Side-chain changes in a nanobody against a bacterial plasmid stabilization system protein

The target was a bacterial plasmid stabilization system protein, modelled with this sequence: MSVATLSPRARNDLLAAIRWITKDNPAAARALREAVAATAGRIGVHPEIGMIRPDLADPPYRFVALTGFPYVIVYNSQRVPPRILRILHGAQDIPEVLREP

The starting nanobody, numbered sequentially along its chain, was: EVQLVESGGGLVQAGGFLRLSCELRGSTFSNYIVAWFRQAPGKEREFVAGMFGGYSYAEFVKGRFTISRDNAKSTVYLQMSSLKPEDTAIYFCARIPIGRNPKDPTKYDYWGRGTQVTVSS

Every structure and every effect reported here came from computer prediction, and none was measured.

The first variant changed N to I at position 31, in CDR1 of the binder, and the predicted verdict for binding was a large impairment. N31 had rested against M51 in a loop of the target, whereas the variant could not be placed on the target with confidence. A hydrophobic isoleucine would seem a reasonable neighbor for methionine, so the contact did not explain the loss. The starting sequence remained the working design.

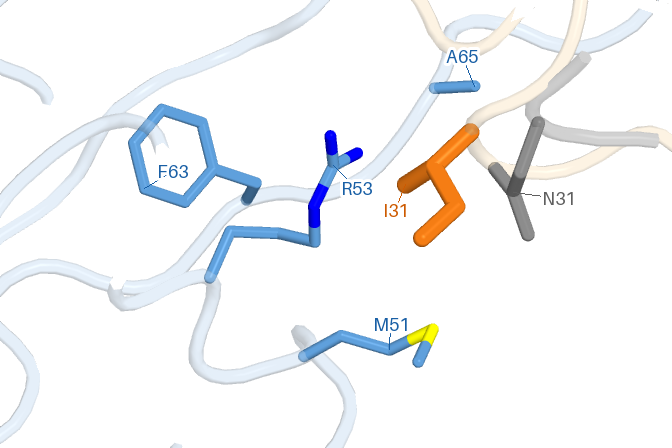
N to I at position 31 near target M51, R53, F63 and A65, with the old side chain gray, the new one orange and the target's residues blue. The close-ups each come from a single predicted structure, whose polar contacts are dashed; the text follows the consensus of the predictions, so the two can differ.

With G to Q at position 53 in CDR2 and G to A at position 99 in CDR3, binding was predicted to be much poorer. Binder G53 had only grazed target G68, F69 and P70, while G99 had formed backbone-to-backbone hydrogen bonds with target G90 and I94. No reliable complex emerged. Glycine allows close approaches and backbone angles that other residues resist, so either new side chain might have interfered, and the pair was dropped.

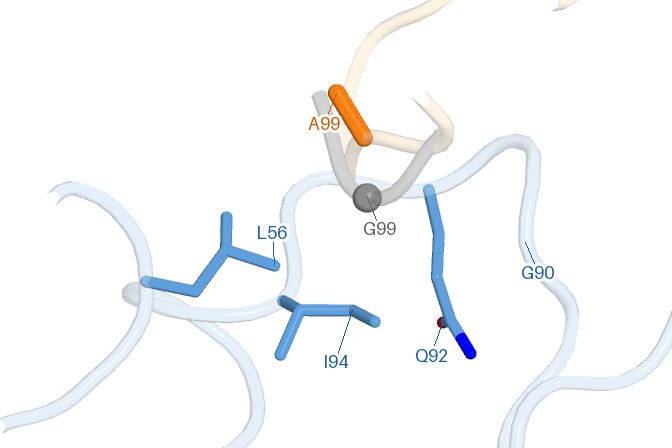
G to A at position 99, with the variant laid onto the earlier design's pose, near target L56, G90, Q92 and I94.

Changing I to M at position 33 in CDR1, together with F to H at position 52 in CDR2, greatly weakened predicted binding. I33 had lain against target A91, and F52 against target P70 and G90, but the variant's position on the target was uncertain. Methionine is more flexible than isoleucine and histidine more polar than phenylalanine. Either might have fitted these small, nonpolar partners less well, and neither was kept.

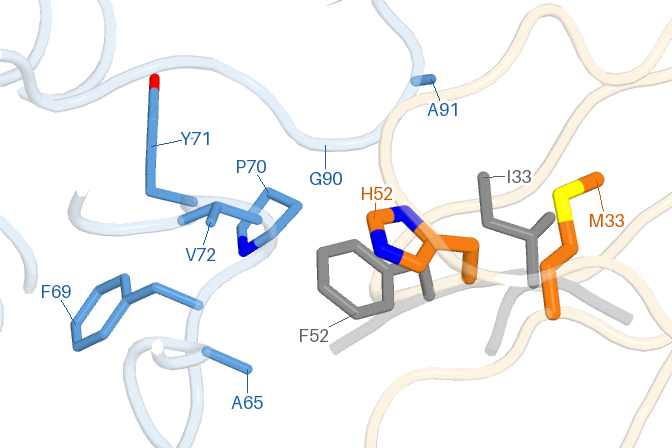
F to H at position 52 and I to M at position 33, with target residues including P70, G90 and A91.

When Y to V at position 55 and I to Q at position 98 were introduced, the computed result was a severe impairment. Y55, in CDR2, had covered target I21, F69 and P70. I98, in CDR3, had leaned on target V72 and made a backbone hydrogen bond with target R53. The variant had no dependable binding arrangement. Valine offers much less surface than tyrosine, and glutamine brings a polar amide to a hydrophobic site, so both were plausible causes.

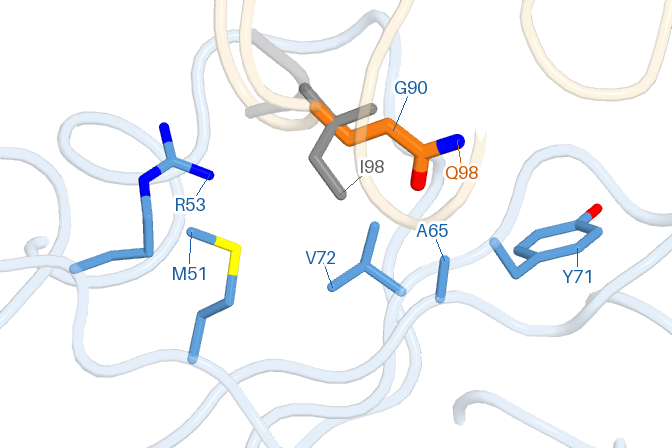
I to Q at position 98, with target residues including M51, R53 and V72.

With F to W at position 52 and R to S at position 100, binding was expected to be far poorer. Besides the contacts of F52 with target P70 and G90, the working design had a salt bridge from R100, in CDR3, to target D93, and a hydrogen bond between the backbones of R100 and target Q92. The variant did not settle convincingly on the target. Serine cannot form that salt bridge, and tryptophan may have been too bulky, but their shares of the loss were unknown.

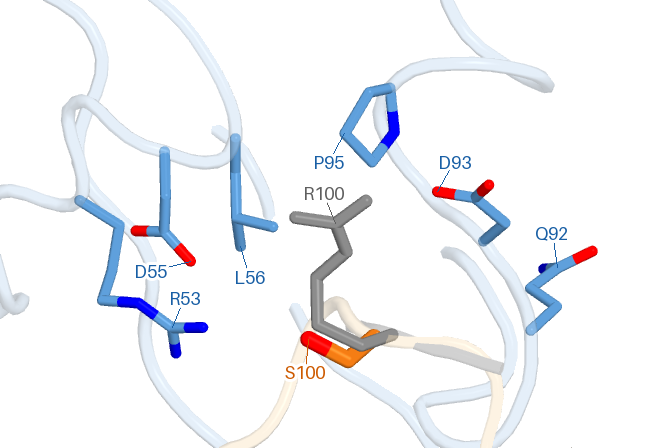
R to S at position 100, with the variant laid onto the earlier design's pose, near target residues including Q92, D93 and P95.

A change of P to L at position 102, in CDR3, weakened predicted binding. P102 had sat against target A91, and with leucine the complex could no longer be modelled reliably. Both side chains are nonpolar, but only proline closes a ring onto its own backbone. That restraint may have helped to hold the loop in shape, and the working design kept it.

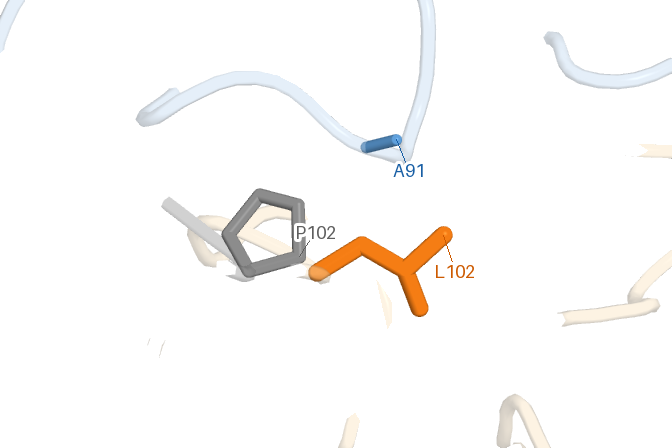
P to L at position 102 beside target A91.

For F to Y at position 52 combined with Y to V at position 55, the predicted verdict was a large impairment. The two original rings had shared target P70, with F52 also reaching G90 and Y55 also reaching I21 and F69. No trustworthy placement was found for the variant. Valine at 55 had now appeared in two unfavorable pairs, which cast suspicion on it, although the hydroxyl added at 52 could also have contributed.

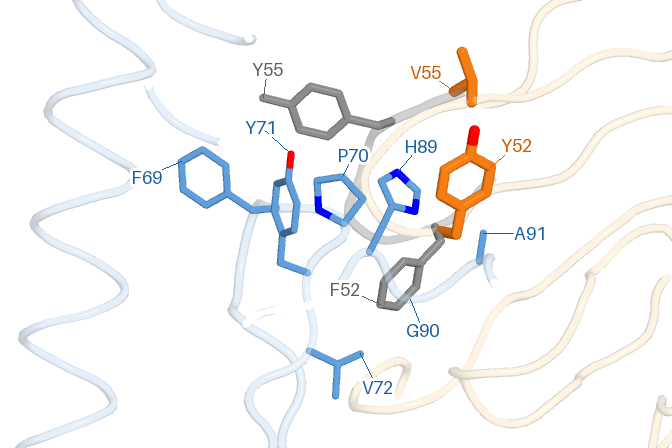
F to Y at position 52 and Y to V at position 55, with target residues including F69, P70 and G90.

When Y to L was made at position 57, in CDR2, binding was predicted to be much better. Tyrosine had touched target A91, and leucine touched the same residue, so no new partner accounted for the gain. One possible reading was that a compact aliphatic side chain suited the small methyl group of alanine better than a long ring with a polar tip. This variant became the working design, and L57 was carried forward.

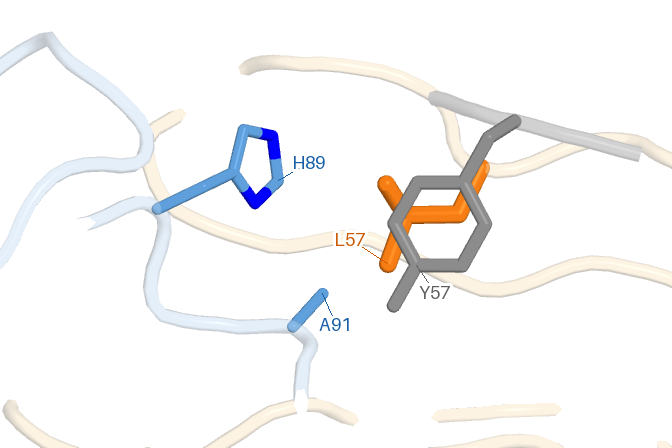
Y to L at position 57 near target H89 and A91.

Changing G to S at position 99 and R to P at position 100 sharply weakened predicted binding relative to the new working design. There, G99 had hydrogen-bonded to the backbone of target G90 and I94. R100 had bonded to the backbone of target Q92, paired with D93 and lain against P95. The variant's placement was unresolved. Proline has neither a positive charge nor a backbone amide hydrogen, and serine adds bulk where the chains ran close together, so either could have disturbed this pairing of backbones.

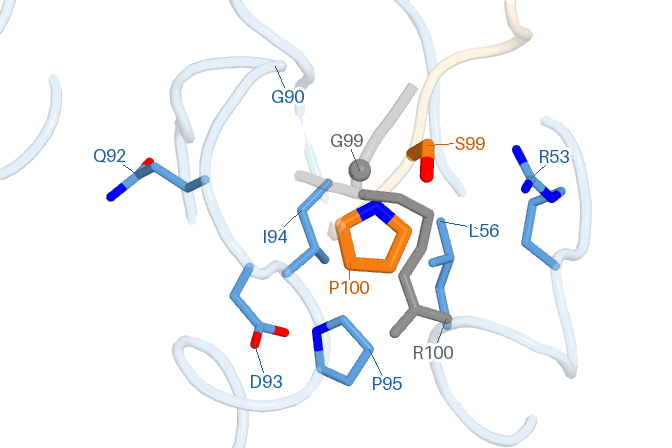
R to P at position 100 and G to S at position 99, with target residues including G90, Q92, D93, I94 and P95.

Introducing F to I at position 52 on its own gave a predicted impairment. Isoleucine still met target P70 and G90, just as phenylalanine had. Hydrophobic character alone therefore seemed insufficient, perhaps because a flat ring lies better against proline and glycine than a branched chain does. Since the histidine, tryptophan and tyrosine variants had also lost ground, albeit alongside other changes, size and polarity may have mattered as well. F52 stayed.

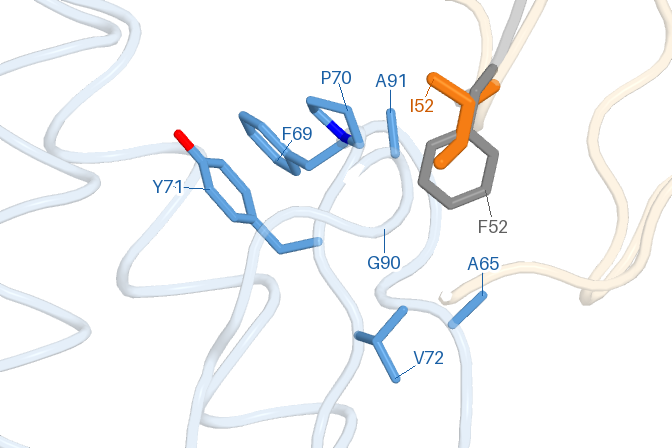
F to I at position 52, with target residues including P70, V72 and G90.

With I to W at position 33, binding was likely to be much poorer, according to the prediction. I33 had contacted target A91, while the tryptophan variant yielded no credible complex. Binder L57 and P102 also gathered around that alanine, so there was probably little room for a large, rigid double ring. Together with the earlier methionine variant, this suggested a preference for a compact side chain at 33.

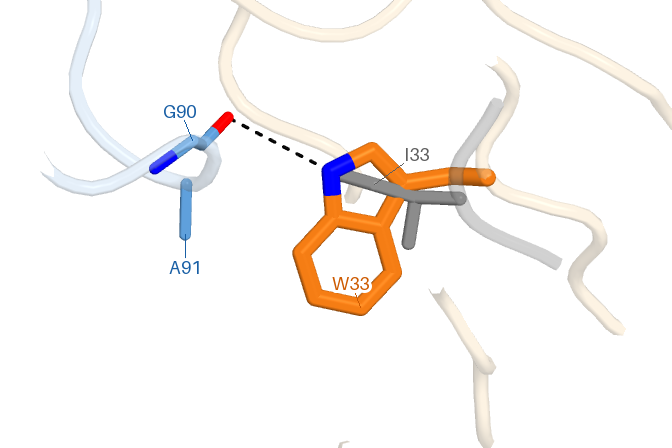
I to W at position 33 near target G90 and A91.

A change of P to E at position 102 weakened modelled binding. Glutamate kept proline's contact with target A91 and added a backbone-to-backbone hydrogen bond to it. Elsewhere, however, binder L57 lost its contact with A91, and binder R100 lost its contact with target P95. As with leucine, removing proline may have let the loop shift, and the extra hydrogen bond evidently did not compensate.

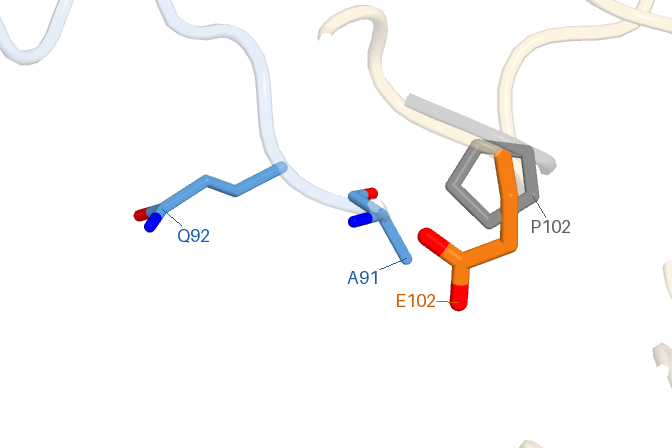
P to E at position 102 near target A91 and Q92.

When G to M at position 99 was introduced, the predicted verdict was a severe impairment. The glycine had made backbone hydrogen bonds with target G90 and I94, and the methionine variant could not be positioned with any certainty. Unlike the alanine and serine variants, this one isolated position 99. All three were consistent with a site that needed either glycine's lack of a side chain or its unusual backbone freedom.

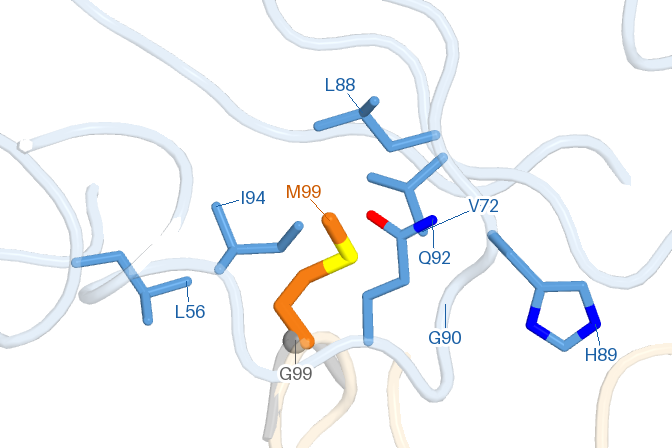
G to M at position 99, with target residues including L56, G90, Q92 and I94.

With P to D at position 97, in CDR3, binding was expected to be far poorer. Proline had only brushed target R53. Aspartate lay more fully against it, but no salt bridge appeared despite the opposite charges, and binder R100 lost its contact with target P95. P97 may therefore have mattered mainly by shaping the loop that presented residues 98 to 100, and it was retained.

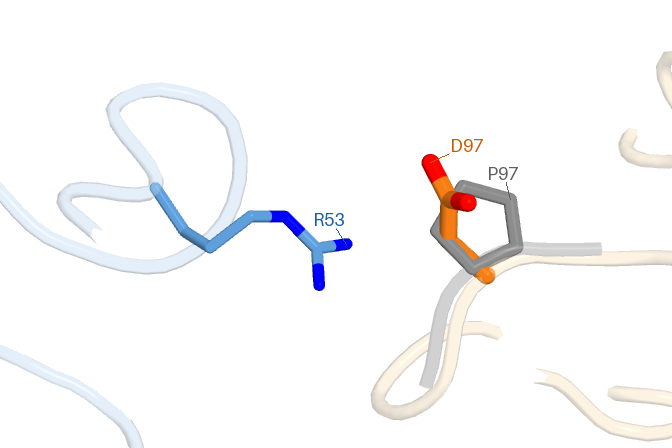
P to D at position 97 beside target R53.

Changing N to I at position 31 together with I to F at position 98 strengthened predicted binding. I31 contacted target M51, as asparagine had. In the working design, I98 had touched target M51 and V72 and made a backbone hydrogen bond with R53. F98 kept these and also reached target L56, F63, A65 and G90, while binder F52 gained a contact with V72. The larger ring plausibly filled a hydrophobic pocket more completely, which would also fit the poor showing of the variant with glutamine there. However, F98 was never tested alone, and I31 alone had been very unfavorable in the starting sequence, so the gain belonged to the pair. Both changes entered the working design.

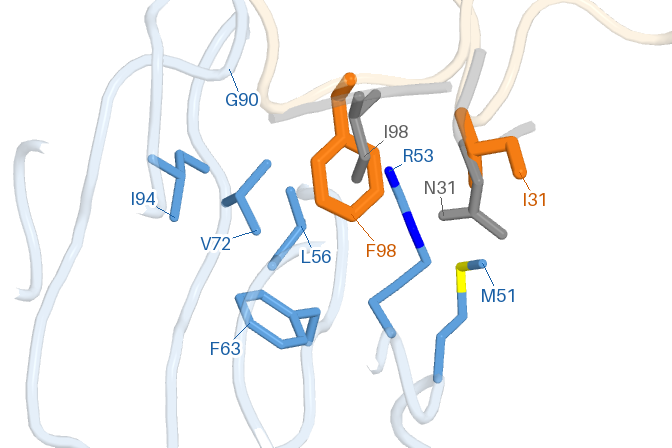
I to F at position 98 and N to I at position 31, with target residues including M51, R53, L56, F63 and V72.

For P to M at position 102, the computed verdict was an impairment. Methionine touched target A91 just as proline had, so the contacts did not reveal the cause. Leucine, glutamate and methionine had all fared worse than proline despite their differing chemistry, which again pointed toward backbone restraint. The change was not kept.

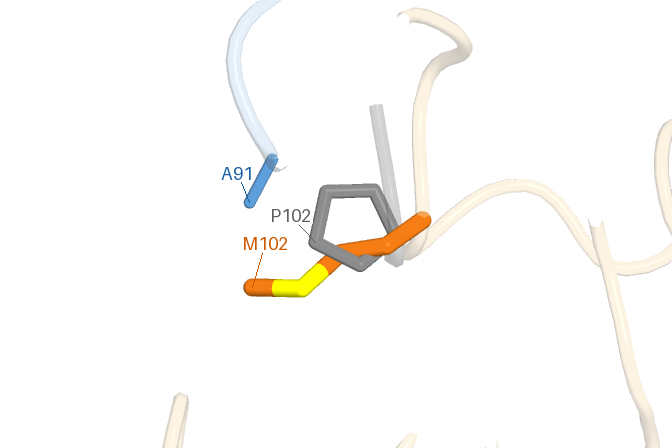
P to M at position 102 beside target A91.

The best design overall carried N to I at position 31, Y to L at position 57 and I to F at position 98. Its interface was modelled with confidence, and its predicted binding was far better than that of the start. Its sequence was: EVQLVESGGGLVQAGGFLRLSCELRGSTFSIYIVAWFRQAPGKEREFVAGMFGGYSLAEFVKGRFTISRDNAKSTVYLQMSSLKPEDTAIYFCARIPFGRNPKDPTKYDYWGRGTQVTVSS

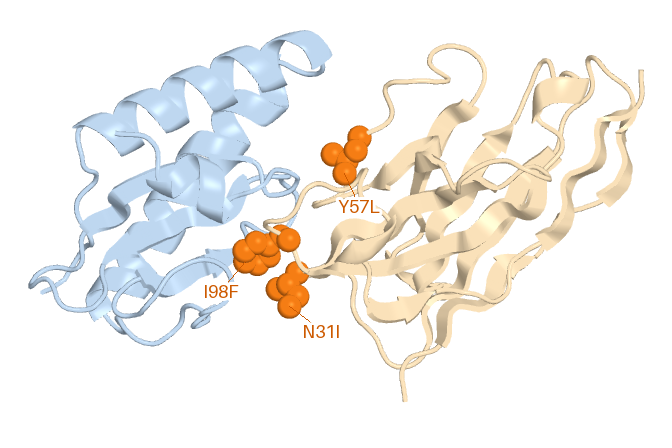
The whole final complex, with the target pale blue, the binder pale orange and the side chains that differ from the start as orange spheres.

The predictions favored a binder whose CDR3 combined hydrophobic packing with close pairing of backbones. Phenylalanine at 98 occupied the site formed by target M51, L56, F63, A65, V72 and G90, in company with I31 against M51. Glycine at 99 bonded to the backbone of target G90 and I94, and arginine at 100 supplied a positive charge for target D93, though it was never changed alone. Prolines were preferred at 97 and 102, probably for loop shape. In CDR2, the favored design kept the rings of F52 and Y55 on the target surface around P70, with G53 bonded to the backbone of target F69. Around target A91, the compact nonpolar side chains of I33, L57 and P102 did best.

The predictions argued against a side chain at 99, a bulky ring at 33 or 57, and replacing F52 or either proline. Less directly, since they were tested only in pairs, they disfavored glutamine at 53 or 98, valine at 55 and loss of the arginine at 100.